Substitutions in a minibinder against a Streptomycetaceae acyl carrier protein

The starting design was an 82-residue helical minibinder that lay with its fourth helix across an acyl carrier protein from Streptomycetaceae, supported by helix 1 and a loop. All structures and effects on binding described here were inferred by computation, and none was observed experimentally.

Target sequence: MDEEIRQVIAGAPKLRDIVPGLPADADLWDAGMDSVTSVQMMLLLEDHYGVEFPQAVLTRETFTSIRSIGSALAPLLDEQRATPR

Starting binder sequence: SEIDESLEEKIEAFLEKFDPEIAKRFIKKLREKGREIELEEFKKIYEELVEKKGIEDEKDKEFIEAMMLYLHEKIQRRLKSQ

The predicted pose of the binder on its target:
């Protein structure tokens, strides 16, 4: 999942230059992500995975790293699979 | 309109974490302006929250700003879908 997230968020221009080689647990904000770029990232992730982030995951901790994003996404994607029909 | 109610609830819940009075006032303005609410209104709420709550951590401030921009963009996307 970390590598899929990396590829998705690379769609935001500033992240395209940052995320190659960035460890999945590295702080994205320390690496140069700003407020505008983080919004682009959030929207790209929602569009790719077909989810809308619930209020509970809209936290600074969630969007700190590729790994923390994956940890927040996994339950959302499991919820989608848990109601297949 | 179902998506709009869900978005209003998300905005209110986020702001209530910081200040219930600010949340209530902003939601009233959102309902009054509806889809014409401007990005500037979200920026004013960001500035008010930072000042009133004494938020000094730069990462906290950047995240709150990001949330205001994200929520405004979600409203704009719903406008385009109608």
């Amino acid at each position: 999942m970390d590598e899929e997230i990396r590829q998705v968020i690379a769609g935001a221009p500033k992240l395209r230059d940052i995320v190659p080689g960035l460890p999945a647990d590295a702080d994205l904000w320390d690496a140069g992500m700003d407020s505008v770029t983080s919004v682009q990232m959030m929207l790209l992730l929602e569009d790719h995975y077909g989810v809308e982030f619930p209020q509970a995951v809209l936290t600074r901790e969630t969007f700190t790293s590729i790994r923390s994003i994956g940890s927040a996404l996994a339950p959302l994607l499991d919820e989608q699979r848990a109601t297949p029909r | 309109s179902e998506i709009d109610e869900s978005l209003e609830e998300k905005i209110e819940a986020f702001l209530e974490k910081f200040d219930p009075e600010i949340a209530k006032r902003f939601i009233k303005k959102l309902r009054e302006k509806g889809r014409e609410i401007e990005l500037e209104e979200f920026k004013k709420i960001y500035e008010e929250l930072v000042e009133k709550k004494g938020i000094e951590d730069e990462k906290d401030k950047e995240f709150i700003e990001a949330m205001m921009l994200y929520l405004h963009e979600k409203i704009q996307r719903r406008l385009k879908s109608q």

In the middle of helix 4, binder Phe63, Met67 and Tyr70 covered a largely hydrophobic surface that included target Val39, Met42, Leu43 and Leu58. Binder Glu62, Glu65 and Ala66 gathered around target Ser35. At one end of the helix, binder Asp57 and Asp60 paired with target Arg60, and binder Lys59 with target Asp27 and Asp30. At the other, binder Lys74, Arg77 and Arg78 met an acidic patch formed by target Glu46, Asp47 and Glu52. Each variant below carried substitutions in the binder and was compared with the parent sequence, meaning the best design up to that point.

Variant 1. Phe14His+Lys59Arg+Leu69Arg was predicted to impair binding severely. Arg59 kept the salt bridges to target Asp27 and Asp30 and added packing against target Trp29, while position 14 remained peripheral. Arg69 touched target Val36 but no longer Ser35, and binder Glu62 and Glu65 lost their hydrogen bonds to that serine. This disturbance may have been the cause, although no substitution was isolated.

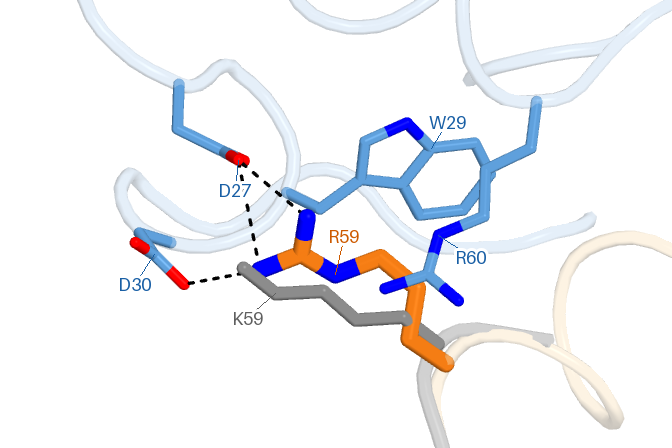
Lys59Arg is shown beside target Asp27, Trp29, Asp30 and Arg60, with the old side chain gray, the new one orange and the target's residues blue. Throughout, dashed lines are the polar contacts of just the one model drawn; the description keeps to bonds found in a majority of the models.

Variant 2. With Lys10Arg, predicted affinity decreased. In helix 1, the lysine had rested against target Gln55 and Leu58. Arginine retained the hydrogen bond to the backbone of target Phe53 but exchanged that packing for contact and a salt bridge with target Glu52. The extra charge pair apparently did not repay the loss, perhaps because binder Lys74 and Arg78 already engaged that glutamate.

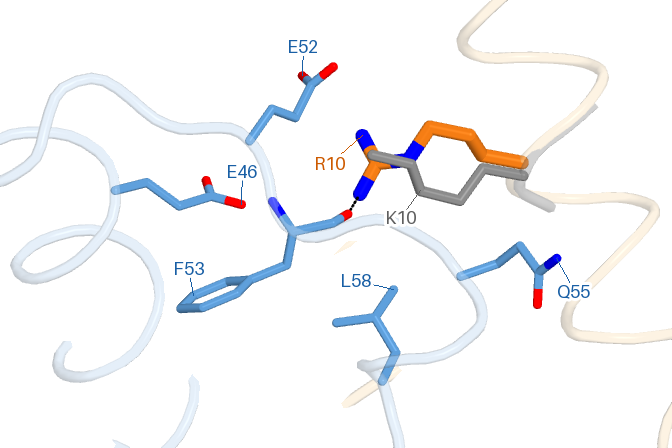
Lys10Arg is shown with target Glu52, Phe53, Gln55 and Leu58.

Variant 3. Asp60Ala+Glu62Met+Arg78Lys was more likely to bind, by the model, and became the parent sequence. Ala60 gave up a salt bridge to target Arg60, while Lys78 preserved the one to target Glu52. Met62, like the glutamate before it, lay against target Trp29 and made a backbone hydrogen bond to target Ser35. Nonpolar methionine plausibly suited the indole ring better than a carboxylate did, but the contacts alone did not explain the gain.

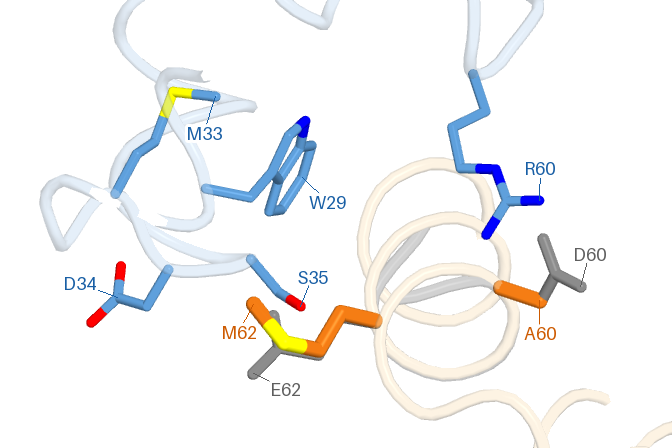
Glu62Met and Asp60Ala are shown with target Trp29, Asp34, Ser35 and Arg60.

Variant 4. Ala66Glu was expected to reduce affinity greatly. The alanine had sat against target Ser35, whereas glutamate also reached target Trp29, Ser38 and Met42 and hydrogen-bonded to Ser38. Binder Glu65 meanwhile lost its hydrogen bond to target Ser35. Fitting a larger, charged group into this partly hydrophobic space probably cost more than the added contacts returned.

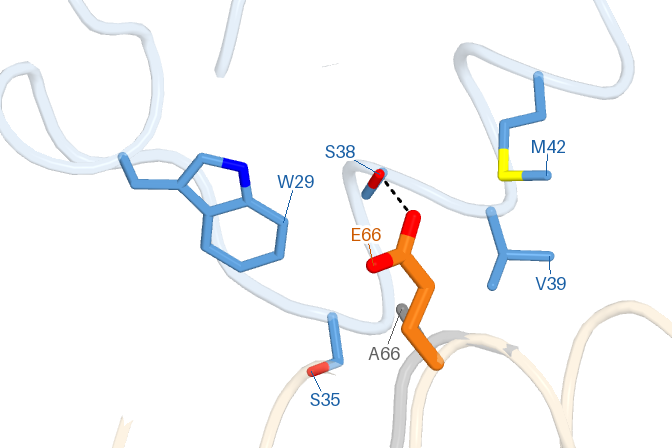
Ala66Glu is shown among target Trp29, Ser35, Ser38, Val39 and Met42.

Variant 5. Predicted affinity fell steeply for Lys59Trp+Glu65Thr+Met67Val, which could not be placed reliably on the target. In the parent sequence, Lys59 had bridged to target Asp27 and Asp30, Glu65 had hydrogen-bonded to target Ser35, and Met67 had covered target Met42 and Leu58. Removing the positive charge or shortening either of the other side chains could have been responsible.

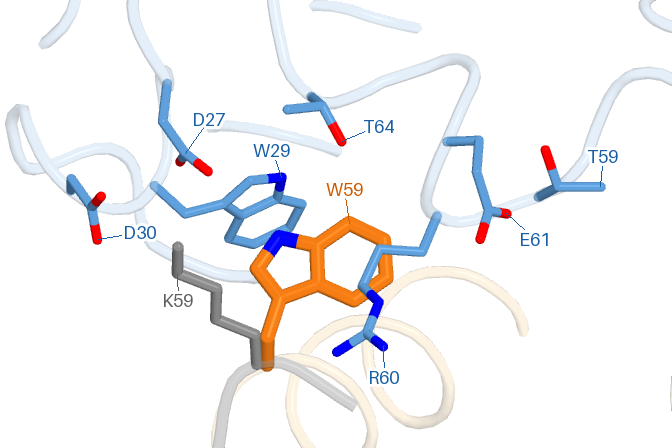
Lys59Trp is shown on the earlier design's pose, near target Asp27, Trp29, Asp30 and Arg60.

Variant 6. Lys74Gln made the design far less likely to bind, by the model, and left its position on the target uncertain. The lysine had formed salt bridges with both target Glu46 and Glu52. Glutamine could offer hydrogen bonds but no charge, so this single substitution suggested that the acidic patch needed a cation here.

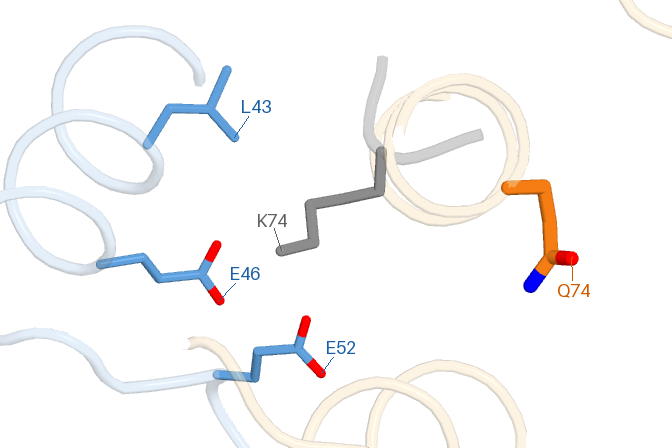
Lys74Gln is overlaid on the earlier design's pose, with target Leu43, Glu46 and Glu52.

Variant 7. For Ala13His+Lys59Tyr+Met62Asn+Lys74Tyr, a large reduction in affinity was expected, and no dependable binding arrangement emerged. Ala13 had touched target Gln55, and Met62 had leaned on target Trp29. The tyrosines replaced lysines that had paired with target acids at opposite ends of helix 4. Given variant 6, losing the charge at position 74 may have been enough, though the other substitutions could have contributed.

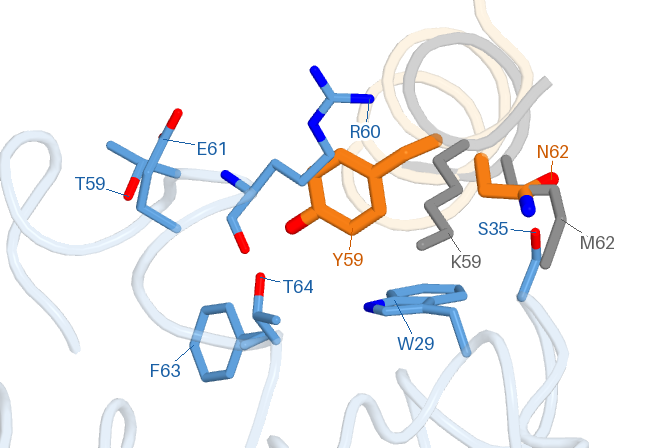
Lys59Tyr and Met62Asn are laid onto the earlier design's pose, with target Trp29, Ser35 and Arg60.

Variant 8. Ala60Asp was predicted to improve binding and was carried forward. Alanine had scarcely reached target Arg60, and the restored aspartate recovered the salt bridge, which apparently outweighed binder Lys59 again lying close to that arginine's like charge. This reversion implied that the gain in variant 3 had come from Met62, Lys78 or both, despite the alanine.

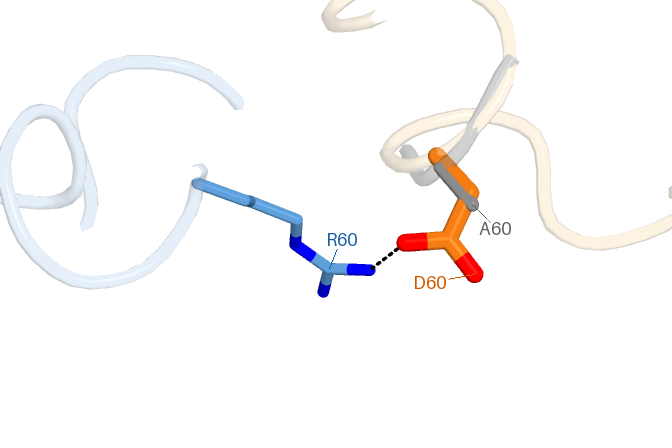
Ala60Asp is shown opposite target Arg60.

Variant 9. Glu73Ile lowered predicted affinity. Both side chains rested on target Leu43, so the contacts offered no explanation. A hydrophobic neighbor on the target was evidently not enough to make isoleucine preferable.

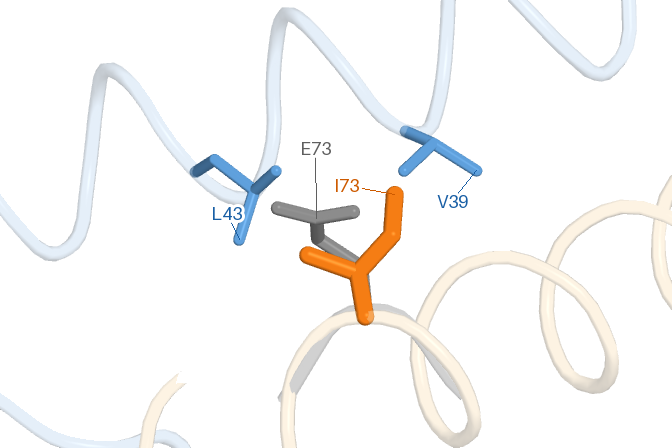
Glu73Ile is shown with target Val39 and Leu43.

Variant 10. By the model, Phe14Met+Asp60Thr+Tyr70Arg was much less likely to bind. Met14 gained packing against target Gln55 and Leu58, but Thr60 lost the salt bridge to target Arg60. Arg70 paired with target Glu46 while giving up the tyrosine's contacts with target Met42 and Leu43. Among other shifts, binder Met67 came away from target Leu58. Losing Asp60 and putting a charge over the hydrophobic center were both plausible causes.

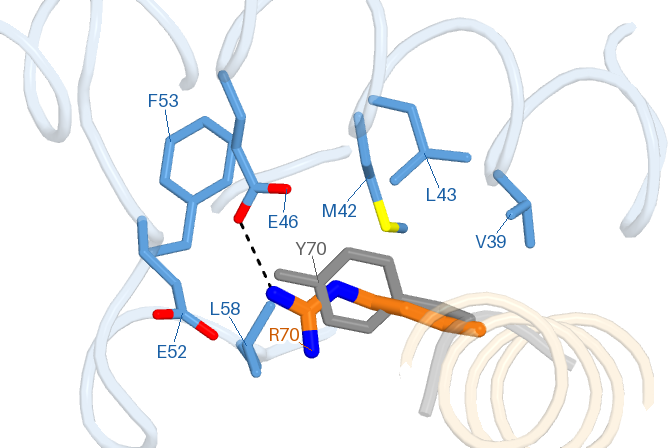
Tyr70Arg is shown with target Val39, Met42, Leu43, Glu46 and Leu58.

Variant 11. Lys17Phe+Asp60Tyr+Leu69Ile was expected to reduce affinity. Position 17 went from marginal contact to none that persisted, and Ile69 settled against target Val39, which the leucine had only grazed. Tyr60 lay against target Arg60 but could not replace the salt bridge. That loss fitted the preference for aspartate in variant 8, although it was not isolated here.

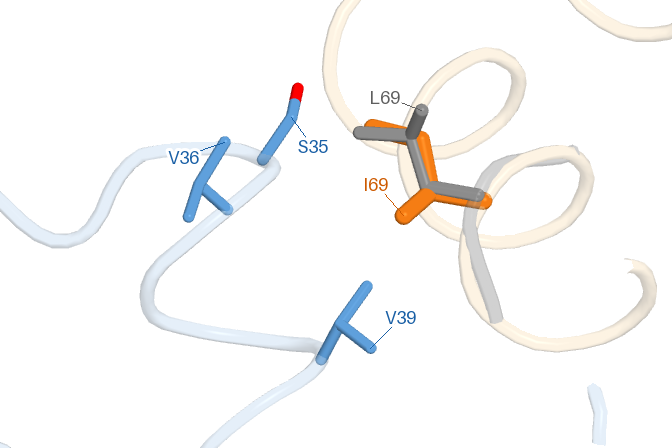
Leu69Ile is shown beside target Ser35, Val36 and Val39.

Variant 12. With Glu9Asn+Lys10Thr+Tyr70Phe+Ser81Ala, predicted affinity increased, and all four substitutions entered the parent sequence. Positions 9 and 81 had no lasting contact with the target before or after. Thr10 still touched target Gln55 but lacked the hydrogen bond to the backbone of target Phe53. Phe70 stayed on target Val39, Met42, Leu43 and Glu46, without the tyrosine's Leu58 contact or its hydrogen bond to Glu46, and binder Lys74 gained packing against that glutamate. Both hydrogen bonds therefore seemed dispensable, but the gain could not be assigned to any one substitution.

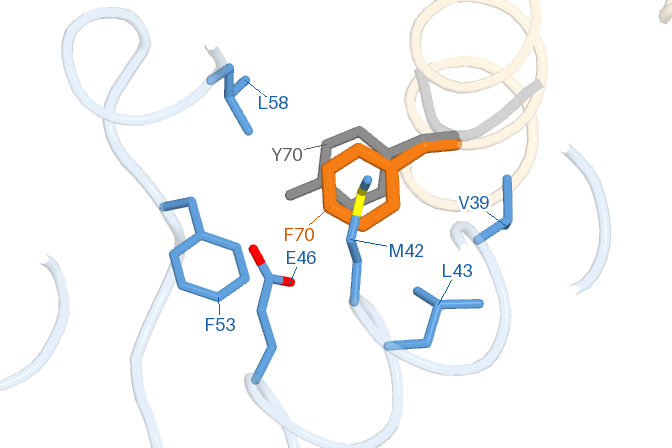
Tyr70Phe is shown with target Val39, Met42, Leu43, Glu46 and Leu58.

Variant 13. Asp57Leu+Phe63Ile+Glu65Pro was predicted to impair binding greatly, and the complex could not be modelled with confidence. Leucine removed a loop charge that had paired with target Arg60. Isoleucine replaced a ring that had nestled among the target's Leu58, Thr59, Arg60 and Phe63. Proline eliminated the side chain bonded to target Ser35 and may also have distorted helix 4. Any of these could have mattered.

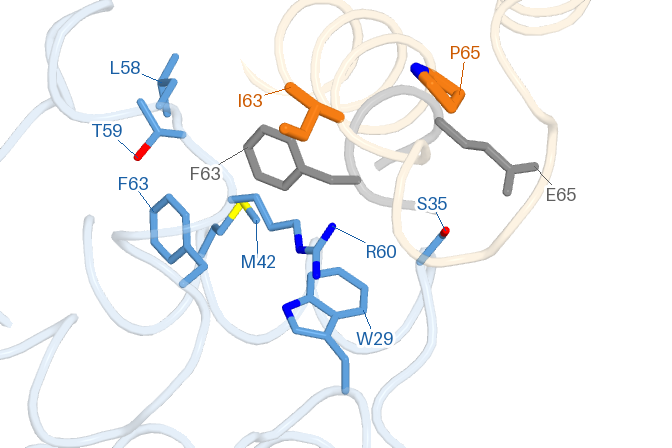
Phe63Ile and Glu65Pro are placed on the earlier design's pose, with target Ser35, Leu58, Thr59, Arg60 and Phe63.

Variant 14. Ala66Pro brought a large decrease in predicted affinity. Proline touched target Ser35 just as alanine had, but binder Asp57 lost its salt bridge to target Arg60, and binder Lys59 lost its contacts with target Asp27 and Trp29. Lacking the amide hydrogen used in helical bonding, proline probably bent the beginning of helix 4 and displaced these residues.

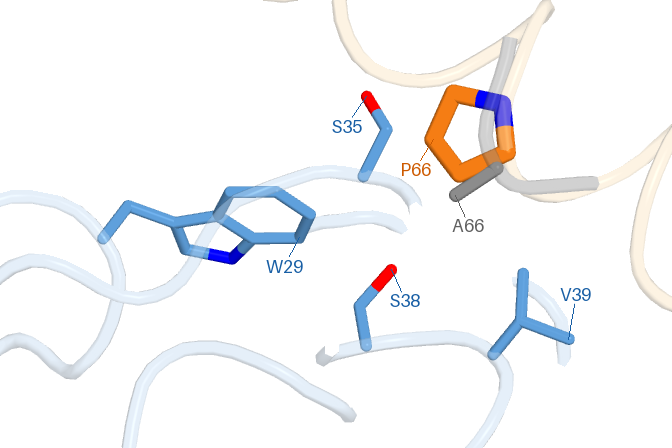
Ala66Pro is shown with target Trp29, Ser35, Ser38 and Val39.

Variant 15. Arg25Lys+Ala66Gly+Glu73Ile left predicted affinity essentially unchanged, and the parent sequence was retained. Position 25, in helix 2, made no stable contact in either form. Gly66 only brushed the surface around target Ser35, while binder Phe63 gained contact with target Trp29 and binder Leu69 with target Val39. Ile73 stayed against target Leu43, which binder Arg77 left. Since Glu73Ile alone had been unfavorable in an earlier parent sequence, small gains and losses may have cancelled.

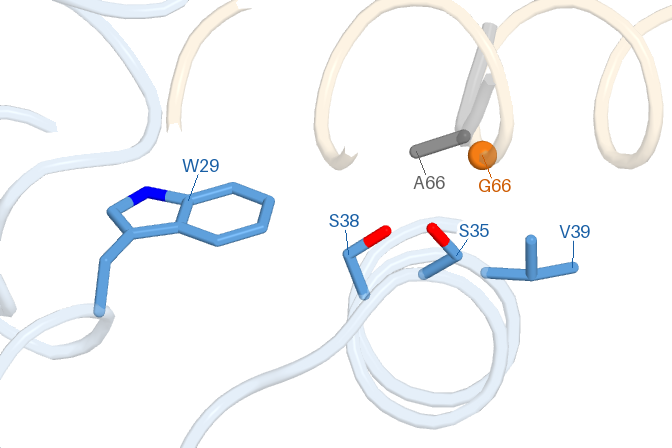
Ala66Gly is shown with target Trp29, Ser35, Ser38 and Val39.

Variant 16. Lys17Arg+Lys59Glu+Ala66Ser+Lys78Arg was expected to reduce affinity sharply. Arg17 added hydrogen bonds to the backbone of target Gln55 and Leu58, and Ser66 and Arg78 kept their predecessors' contacts. Glu59 gained a salt bridge to target Arg60 but faced target Asp27 and Asp30 with a like charge, and binder Lys74 lost its bridge to target Glu52. Turning attraction into repulsion at position 59 was a likely contributor, though not tested alone.

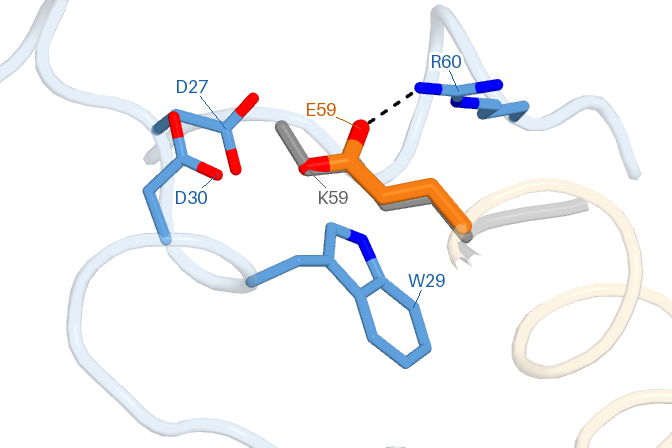
Lys59Glu is shown with target Asp27, Trp29, Asp30 and Arg60.

The best design overall was variant 12, which differed from the start by Glu9Asn+Lys10Thr+Glu62Met+Tyr70Phe+Arg78Lys+Ser81Ala. By the model, it was far more likely to bind than the starting design, and its interface was predicted with confidence.

Final binder sequence: SEIDESLENTIEAFLEKFDPEIAKRFIKKLREKGREIELEEFKKIYEELVEKKGIEDEKDKMFIEAMMLFLHEKIQRKLKAQ

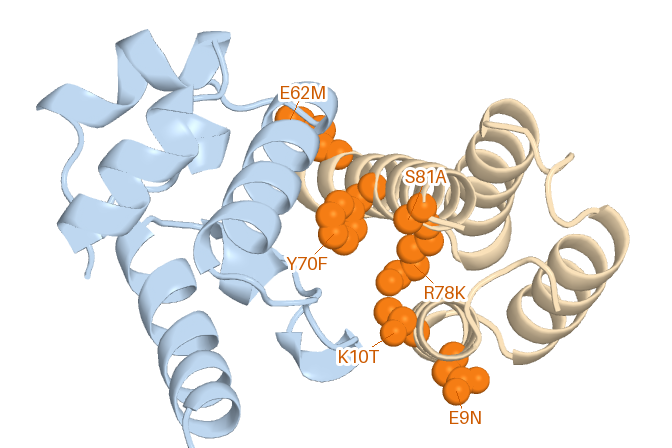
The final complex is shown with the target pale blue, the binder pale orange and the side chains that differ from the start as orange spheres.

The predictions favored an unbroken helix with a hydrophobic middle and complementary charges at both ends. Binder Phe63, Met67 and Phe70 covered the target's nonpolar center, with no need for a hydroxyl at position 70, and binder Met62 lay against target Trp29. Single substitutions gave the clearest support to a positive Lys74 facing target Glu46 and Glu52, a negative Asp60 facing target Arg60, and a small Ala66 beside target Ser35. Combined substitutions pointed less directly to keeping binder Lys59 near target Asp27 and Asp30, binder Asp57 near target Arg60, and the hydrogen bond from binder Glu65 to target Ser35. The predictions disfavored glutamate or proline at binder position 66, arginine at 10 and isoleucine alone at 73, as well as combinations that put arginine at 70 or removed the positive charge at 59 or 74.